# Mutating a minibinder against a Paenibacillus carrier domain-containing protein

The target was a carrier domain-containing protein from Paenibacillus.

Target sequence, possibly a single domain: MVKCDEKVIEVLKRITQLEDITMESSLTNDLLIDSLSFIRVIVELENGFHFKFDNEDMIIEMFPKVMDLAQYIKLKS

Starting binder sequence: PSKEEKAEELGEELIKFIEENGSKLSDDDLHEVLRKYEKKINEIFPDDPKLSEFFKAVIFRDAIAEWLEQQ

Computed backbone of the complex, before any changes:
Amino acid sequence: MVKCDEKVIEVLKRITQLEDITMESSLTNDLLIDSLSFIRVIVELENGFHFKFDNEDMIIEMFPKVMDLAQYIKLKS
Amino acid sequence: PSKEEKAEELGEELIKFIEENGSKLSDDDLHEVLRKYEKKINEIFPDDPKLSEFFKAVIFRDAIAEWLEQQ
């Protein structure tokens, strides 16, 4: 959903302070998110979309790109 | 205590600290606190990075959520 994609990108922009974020952006290589910042992203997404990540899925390697986060949220929310 | 119990105790300590002080912590303050606890958790599991990452994720999720509620 386009609205979901926009909200995910807004969270990432706020946390990373980067402006050029797209659905194709790599979390680690393009956005330089480390595992600690990733947990911050998780909590903000849970808050914004009113859902919870499964504990086993709180691993940045499961989400190579921004679109992977958006896809997960769509399936879980 | 076991390594798992040590990690759980660290999590309880961190949550209590955030409950008592979170409204006084800036975003940068929170980040610095979490980095200190990250080092402590990594030291508990020096040979098991997957388990270390699991405990950090669970513990920090709760700490960050609590901090956000106080903002």

Nobody measured binding here, so every structure and outcome that follows is a computed prediction.

## Trial 1: E38K and I64A

The first variant carried E38K and I64A, and it was predicted to bind far less strongly than the template, our name for the best design so far, here the starting binder. On the binder's third helix, I64 had rested against target I39, R40 and V43, whereas alanine reached only V43. On the second helix, K38 merely grazed the target, and nearby R35 lost its hold on target D34 and L36. Either the smaller side chain or the reversed charge could have been responsible.

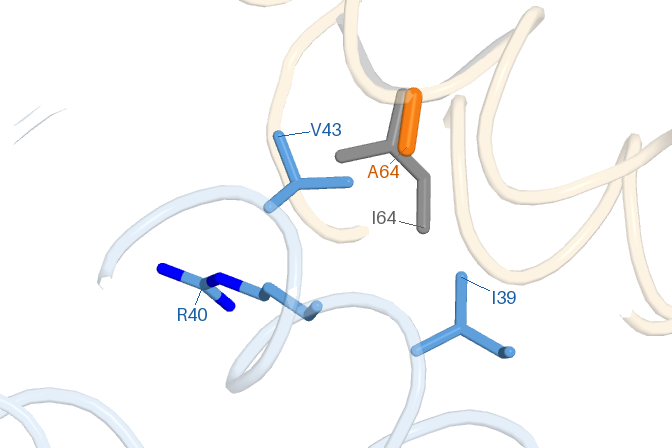
I64A beside target I39, R40 and V43, with the old side chain gray, the new one orange and target residues blue. Throughout, dashed lines are the polar contacts of just the one model drawn; the text follows the consensus of the predictions, so the two can differ.

## Trial 2: S26T and A65S

With S26T and A65S set against the template, the predicted advantage went to the variant. The contacts did not tell us why. Binder position 26, in a loop, had no lasting contact as serine or threonine, and position 65, on the third helix, only brushed target V43 with or without the hydroxyl. Both mutations were carried forward into the new template.

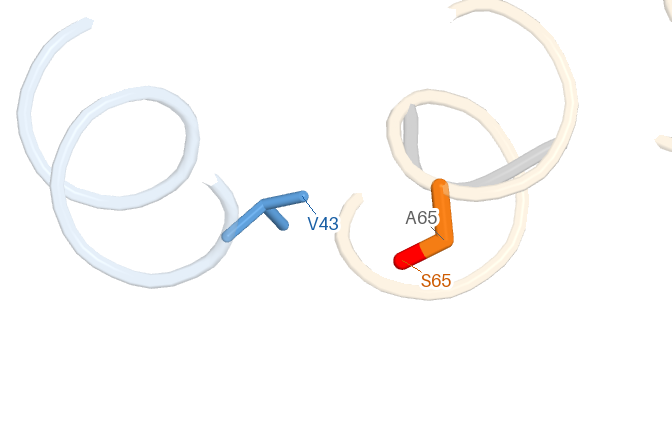
A65S beside target V43.

## Trial 3: E38S and S65D

E38S and S65D made the binder's modelled binding worse. Binder D65 formed a hydrogen bond with target N47, while serine at 38 gave up glutamate's faint contact with target S35 and L36. Notice that a new hydrogen bond did not guarantee a gain: polar groups must shed water to pair up, which can cancel the benefit.

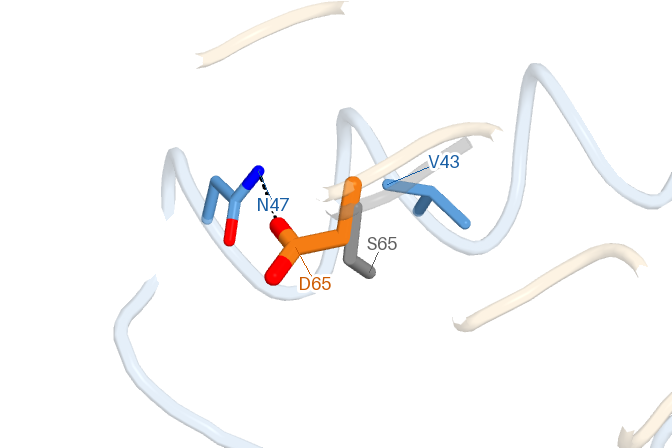
S65D with target V43 and N47.

## Trial 4: A57V and F60W

The A57V and F60W variant was expected to bind less strongly. Both mutations enlarged hydrophobic side chains on the third helix. V57 kept target M58 and added target I39, and W60 lay against target L36 and I39 as phenylalanine had. Meanwhile binder I64 lost its contact with that same I39, so the added bulk may have rearranged the packing without improving the fit.

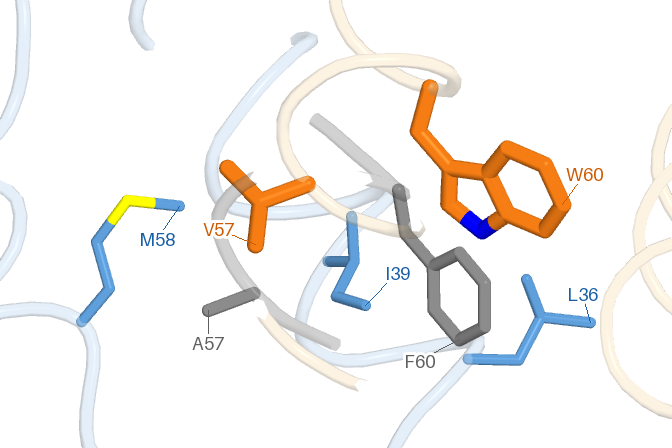
F60W and A57V with target L36, I39 and M58.

## Trial 5: L30I and E38D

Between the template and L30I with E38D, the prediction favored the template. On the second helix, L30 had skimmed target R40, and E38 had skimmed target S35 and L36. Neither replacement kept a steady contact, although binder W67 settled against target R40. These mutations looked conservative, but moving a branch or removing a methylene changes a side chain's reach, and both replacements generally suit helices less well.

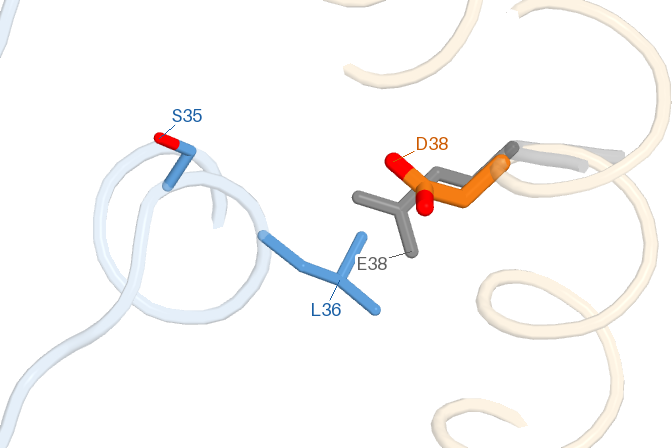
E38D near target S35 and L36.

## Trial 6: A57R and L68A

A57R and L68A weakened the computed binding. Binder R57 kept target M58, hydrogen-bonded to its backbone and also reached target I39. Further along the third helix, alanine dropped L68's light contacts with target R40, V43, E44 and N47. Binder I64 also lost target I39, and binder D27 came near the similarly charged target E44. Those costs may have outweighed what arginine added.

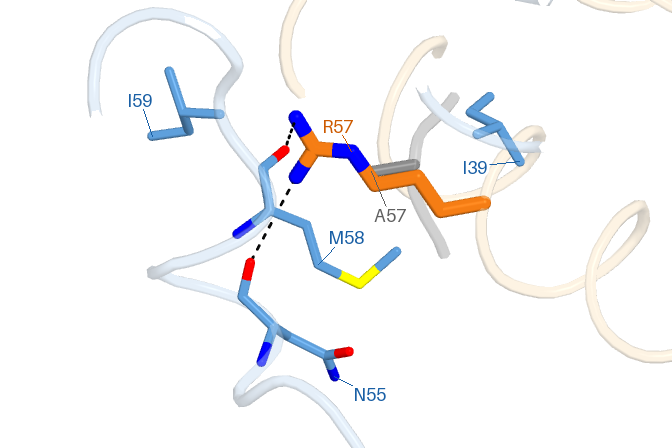
A57R among target I39, N55, M58 and I59.

## Trial 7: I64T and S65A

The I64T and S65A variant was predicted to bind about as strongly as the template, which stayed in place. T64 kept target V43 but lost I39 and R40, and A65 grazed target V43 as serine had. Binder V58 and W67 gained packing on target N55 and R40 respectively, perhaps in compensation. Recall that I64A had shed the same two contacts, so their loss alone seemed insufficient to explain the first trial.

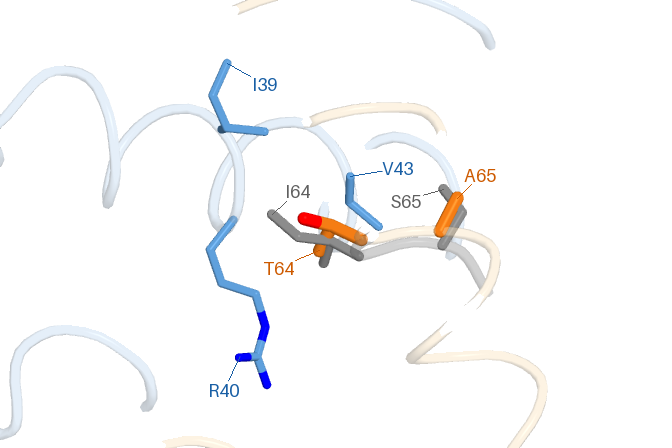
I64T and S65A with target I39, R40 and V43.

## Trial 8: S65D and L68I

S65D with L68I against the template came out as a predicted tie, and neither mutation was kept. This time binder D65 formed a salt bridge with target K52 but also sat near target E46, so attraction and repulsion may have offset each other. I68 retained glancing contacts with target V43 and N47. Since S65D was tolerated here, some suspicion for the third trial fell on E38S.

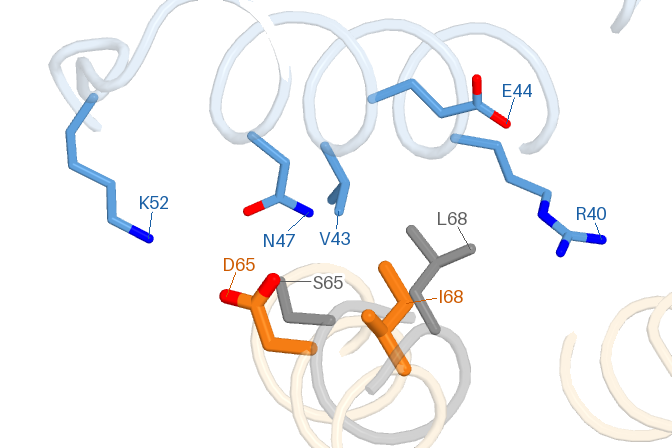
S65D and L68I with target R40, V43, E44, N47 and K52.

## Trial 9: R35V and F54D

R35V and F54D left the binder with poorer predicted binding. On the second helix, R35 had paired its charge with target D34 and leaned on target L36; short, neutral valine managed only a trace of the latter. On the third helix, D54 lost phenylalanine's slight contact with target N55. Binder H31 and A57 also lost their packing, so the missing salt bridge was one of several plausible causes.

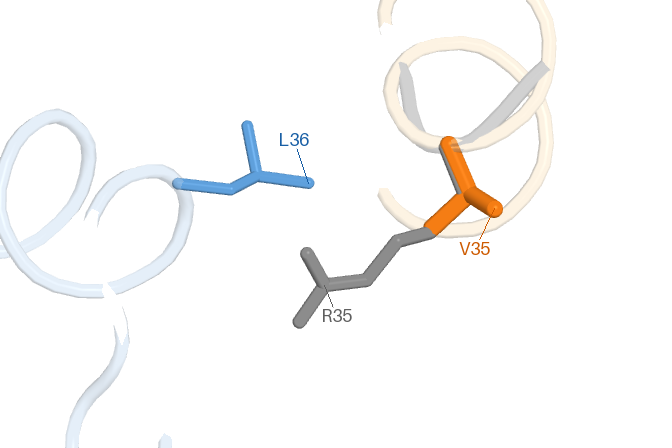
R35V near target L36, with the old binder laid onto the new pose.

## Trial 10: S65I and W67E

The S65I and W67E variant bound less strongly in the model. Late in the third helix, I65 made fuller contact with target V43, as a larger hydrophobic side chain might. But E67 formed no salt bridge with target R40, which tryptophan had brushed. Binder R61 also lost its hydrogen bond to the backbone of target F53 and approached the positive target K52, a disturbance that may have contributed.

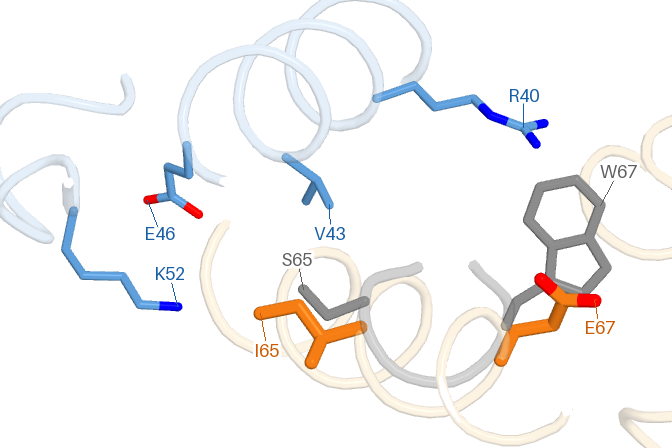
S65I and W67E with target R40, V43, E46 and K52.

## Trial 11: V58P and F60S

Against V58P and F60S, the template held a large predicted advantage. Binder F60 had covered target L36 and I39, and V58 had lightly met target N55 and M58. The variant could not be placed reliably, so we had no new contacts to read. Proline may have disrupted the third helix, since it cannot donate a backbone hydrogen bond, and serine offered little to a hydrophobic patch.

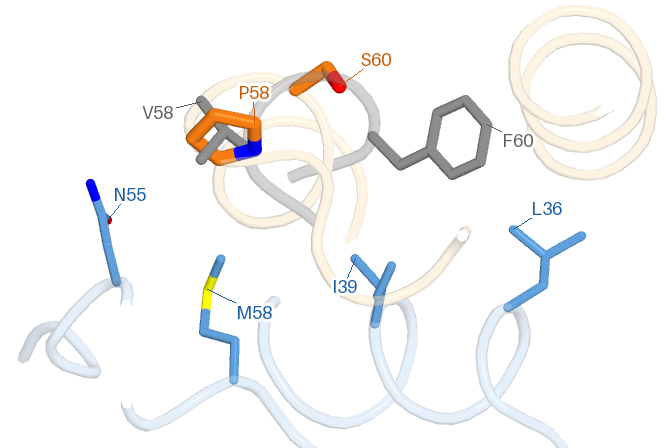
F60S and V58P, laid onto the template's pose, with target L36, I39, N55 and M58.

## Trial 12: R61E and S65E

R61E and S65E made predicted binding far worse. Consider how much R61 had done from the third helix: it lay against target V43 and M58, formed a salt bridge with E46, and hydrogen-bonded to N55 and the backbone of F53. Of these, glutamate kept only V43. Both new glutamates paired with target K52, but both also sat near the negative target E46. Trading arginine's network for that repulsion was a likely cause.

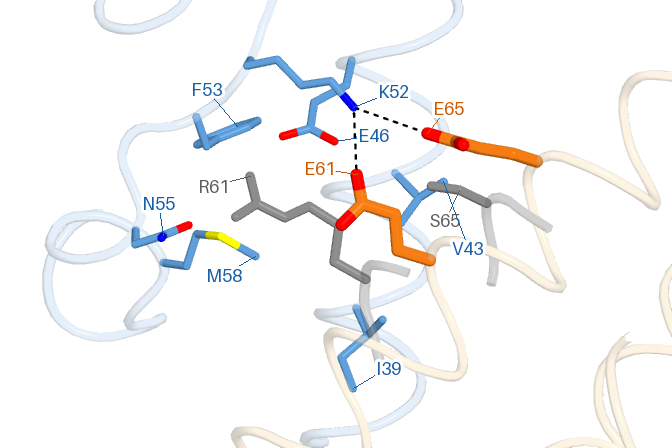
R61E and S65E with target I39, V43, E46, K52, F53, N55 and M58.

## Trial 13: A57R and I64L

The A57R and I64L variant was computed to bind less strongly. Binder L64 kept isoleucine's partners, target I39, R40 and V43, and R57 again added target I39 and the backbone of M58. However, binder R61 lost its hydrogen bond to target F53. Each larger residue tried at 57 had now coincided with a neighbor losing a contact, which suggested crowding, although none was tested alone.

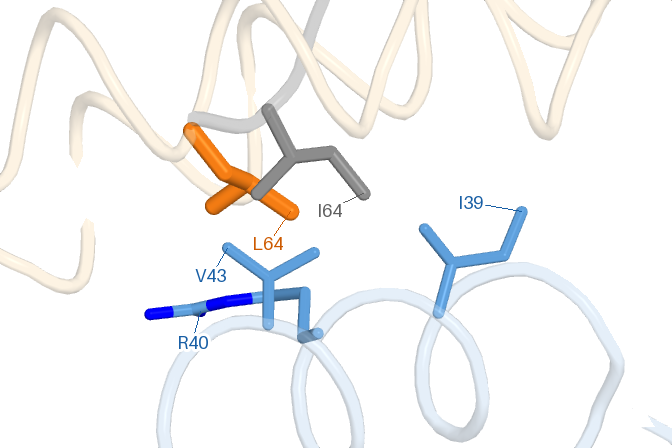
I64L against target I39, R40 and V43.

## Trial 14: H31N and I59V

Comparing H31N and I59V with the template, the model preferred the template. On the second helix, the ring of H31 had rested on target L36, whereas asparagine only skimmed L36 and R40. Binder A57 also lost target M58. Position 59 on the third helix had no steady target contact either way, making the lost ring the more direct explanation, though an effect within the binder remained possible.

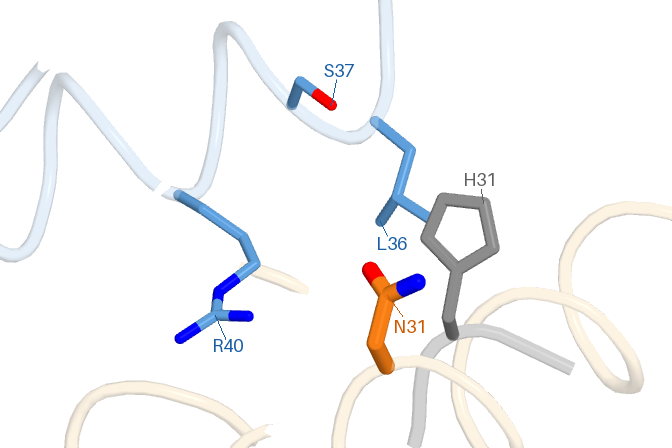
H31N beside target L36, S37 and R40.

## Trial 15: L34R and F60W

L34R and F60W sharply reduced the expected binding. Binder L34 and F60 had converged on target L36 from the second and third helices, and the variant had no trustworthy placement. F60W had appeared earlier in a milder setback, with a different partner. That hinted, without proof, that a charge at 34 suited this hydrophobic cluster poorly.

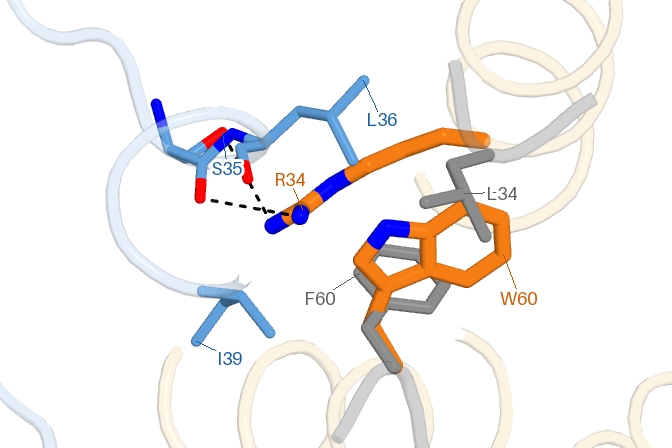
L34R and F60W, laid onto the template's pose, with target S35, L36 and I39.

## Trial 16: V58H and R61D

The V58H and R61D variant was predicted to bind far less strongly. Again, its position on the target was too uncertain to interpret. Binder V58 had made only marginal contacts, but aspartate at 61 had neither arginine's reach nor a charge complementary to target E46. This echoed R61E, though the histidine may have added to the damage.

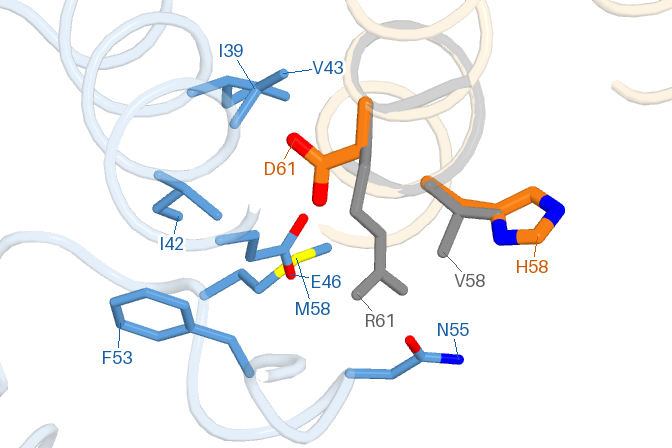
R61D and V58H, laid onto the template's pose, with target residues including V43, E46, F53, N55 and M58.

## Trial 17: H31Y and I44V

For H31Y and I44V against the template, the predicted advantage lay with the variant, which became the new template. Binder Y31 rested on target L36 as histidine had, and its larger ring may have covered that leucine better. Binder F54 gained packing on target N55, while F60 lost target I39. Position 44 on the second helix had no lasting target contact before or after, but we could not exclude an indirect contribution.

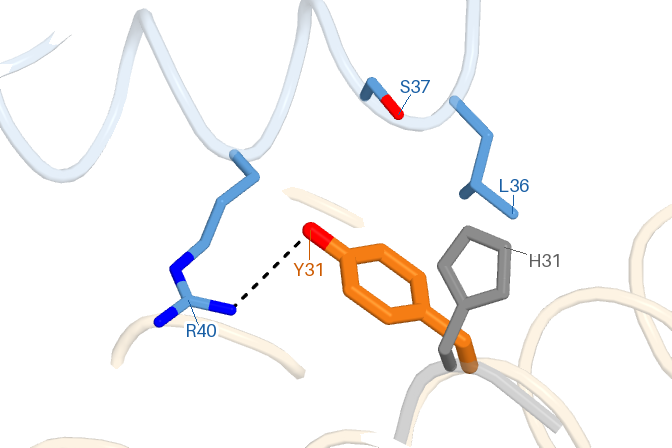
H31Y beside target L36, S37 and R40.

## Trial 18: P1M and E9A

P1M and E9A made essentially no difference to modelled binding, and the template was retained. Neither the binder's first residue nor position 9 on its first helix engaged the target, before or after mutation, which was consistent with a neutral result.

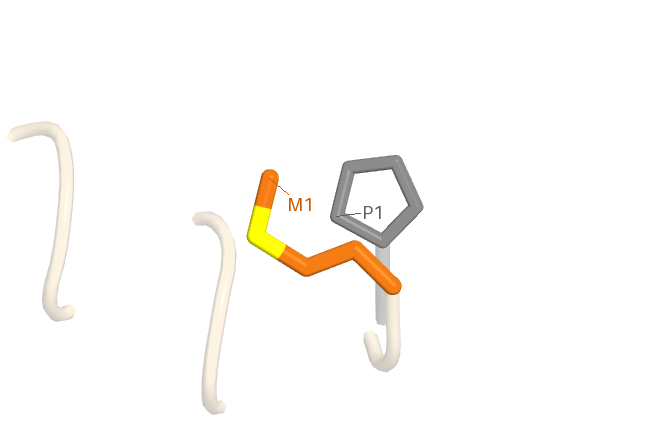
P1M, with no target residue near enough to draw.

## What this target wants from a binder

The best design came from trial 17 and carried S26T, H31Y, I44V and A65S. It was predicted to bind far better than the start, with a confidently modelled interface.

Final binder sequence: PSKEEKAEELGEELIKFIEENGSKLTDDDLYEVLRKYEKKINEVFPDDPKLSEFFKAVIFRDAISEWLEQQ

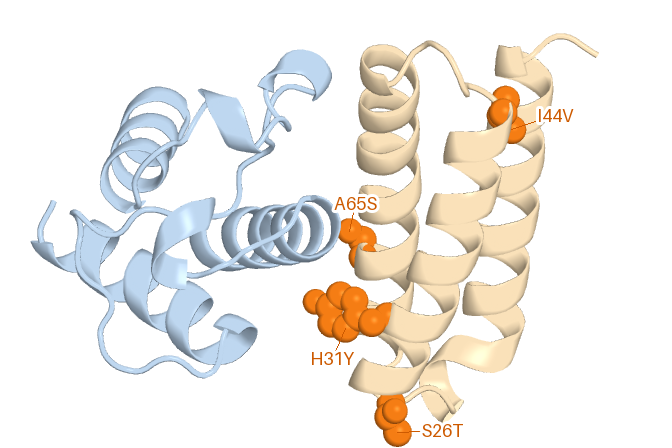
The final complex, with the target pale blue, the binder pale orange and side chains that differ from the start as orange spheres.

So what should we take away? The predictions favored surrounding target L36 with binder Y31, L34, R35 and F60: aromatic rings at 31 and 60, a hydrophobic side chain at 34 and a long one at 35. They also favored arginine at 61, whose length and charge let it engage target V43, E46, F53, N55 and M58. Binder I64 covered target I39, R40 and V43, although threonine was tolerated in one pairing. Around these, a small A57 met target M58, binder F54 and V58 met target N55, and binder D27, never mutated, paired with target R40.

Because mutations came in pairs, the warnings remained inferences. The predictions most strongly disfavored variants with an acid at 61, arginine at 34, proline at 58 alongside serine at 60, or lysine at 38 alongside alanine at 64. They also went against every variant that enlarged A57 or replaced E38 or F60, even when new contacts appeared.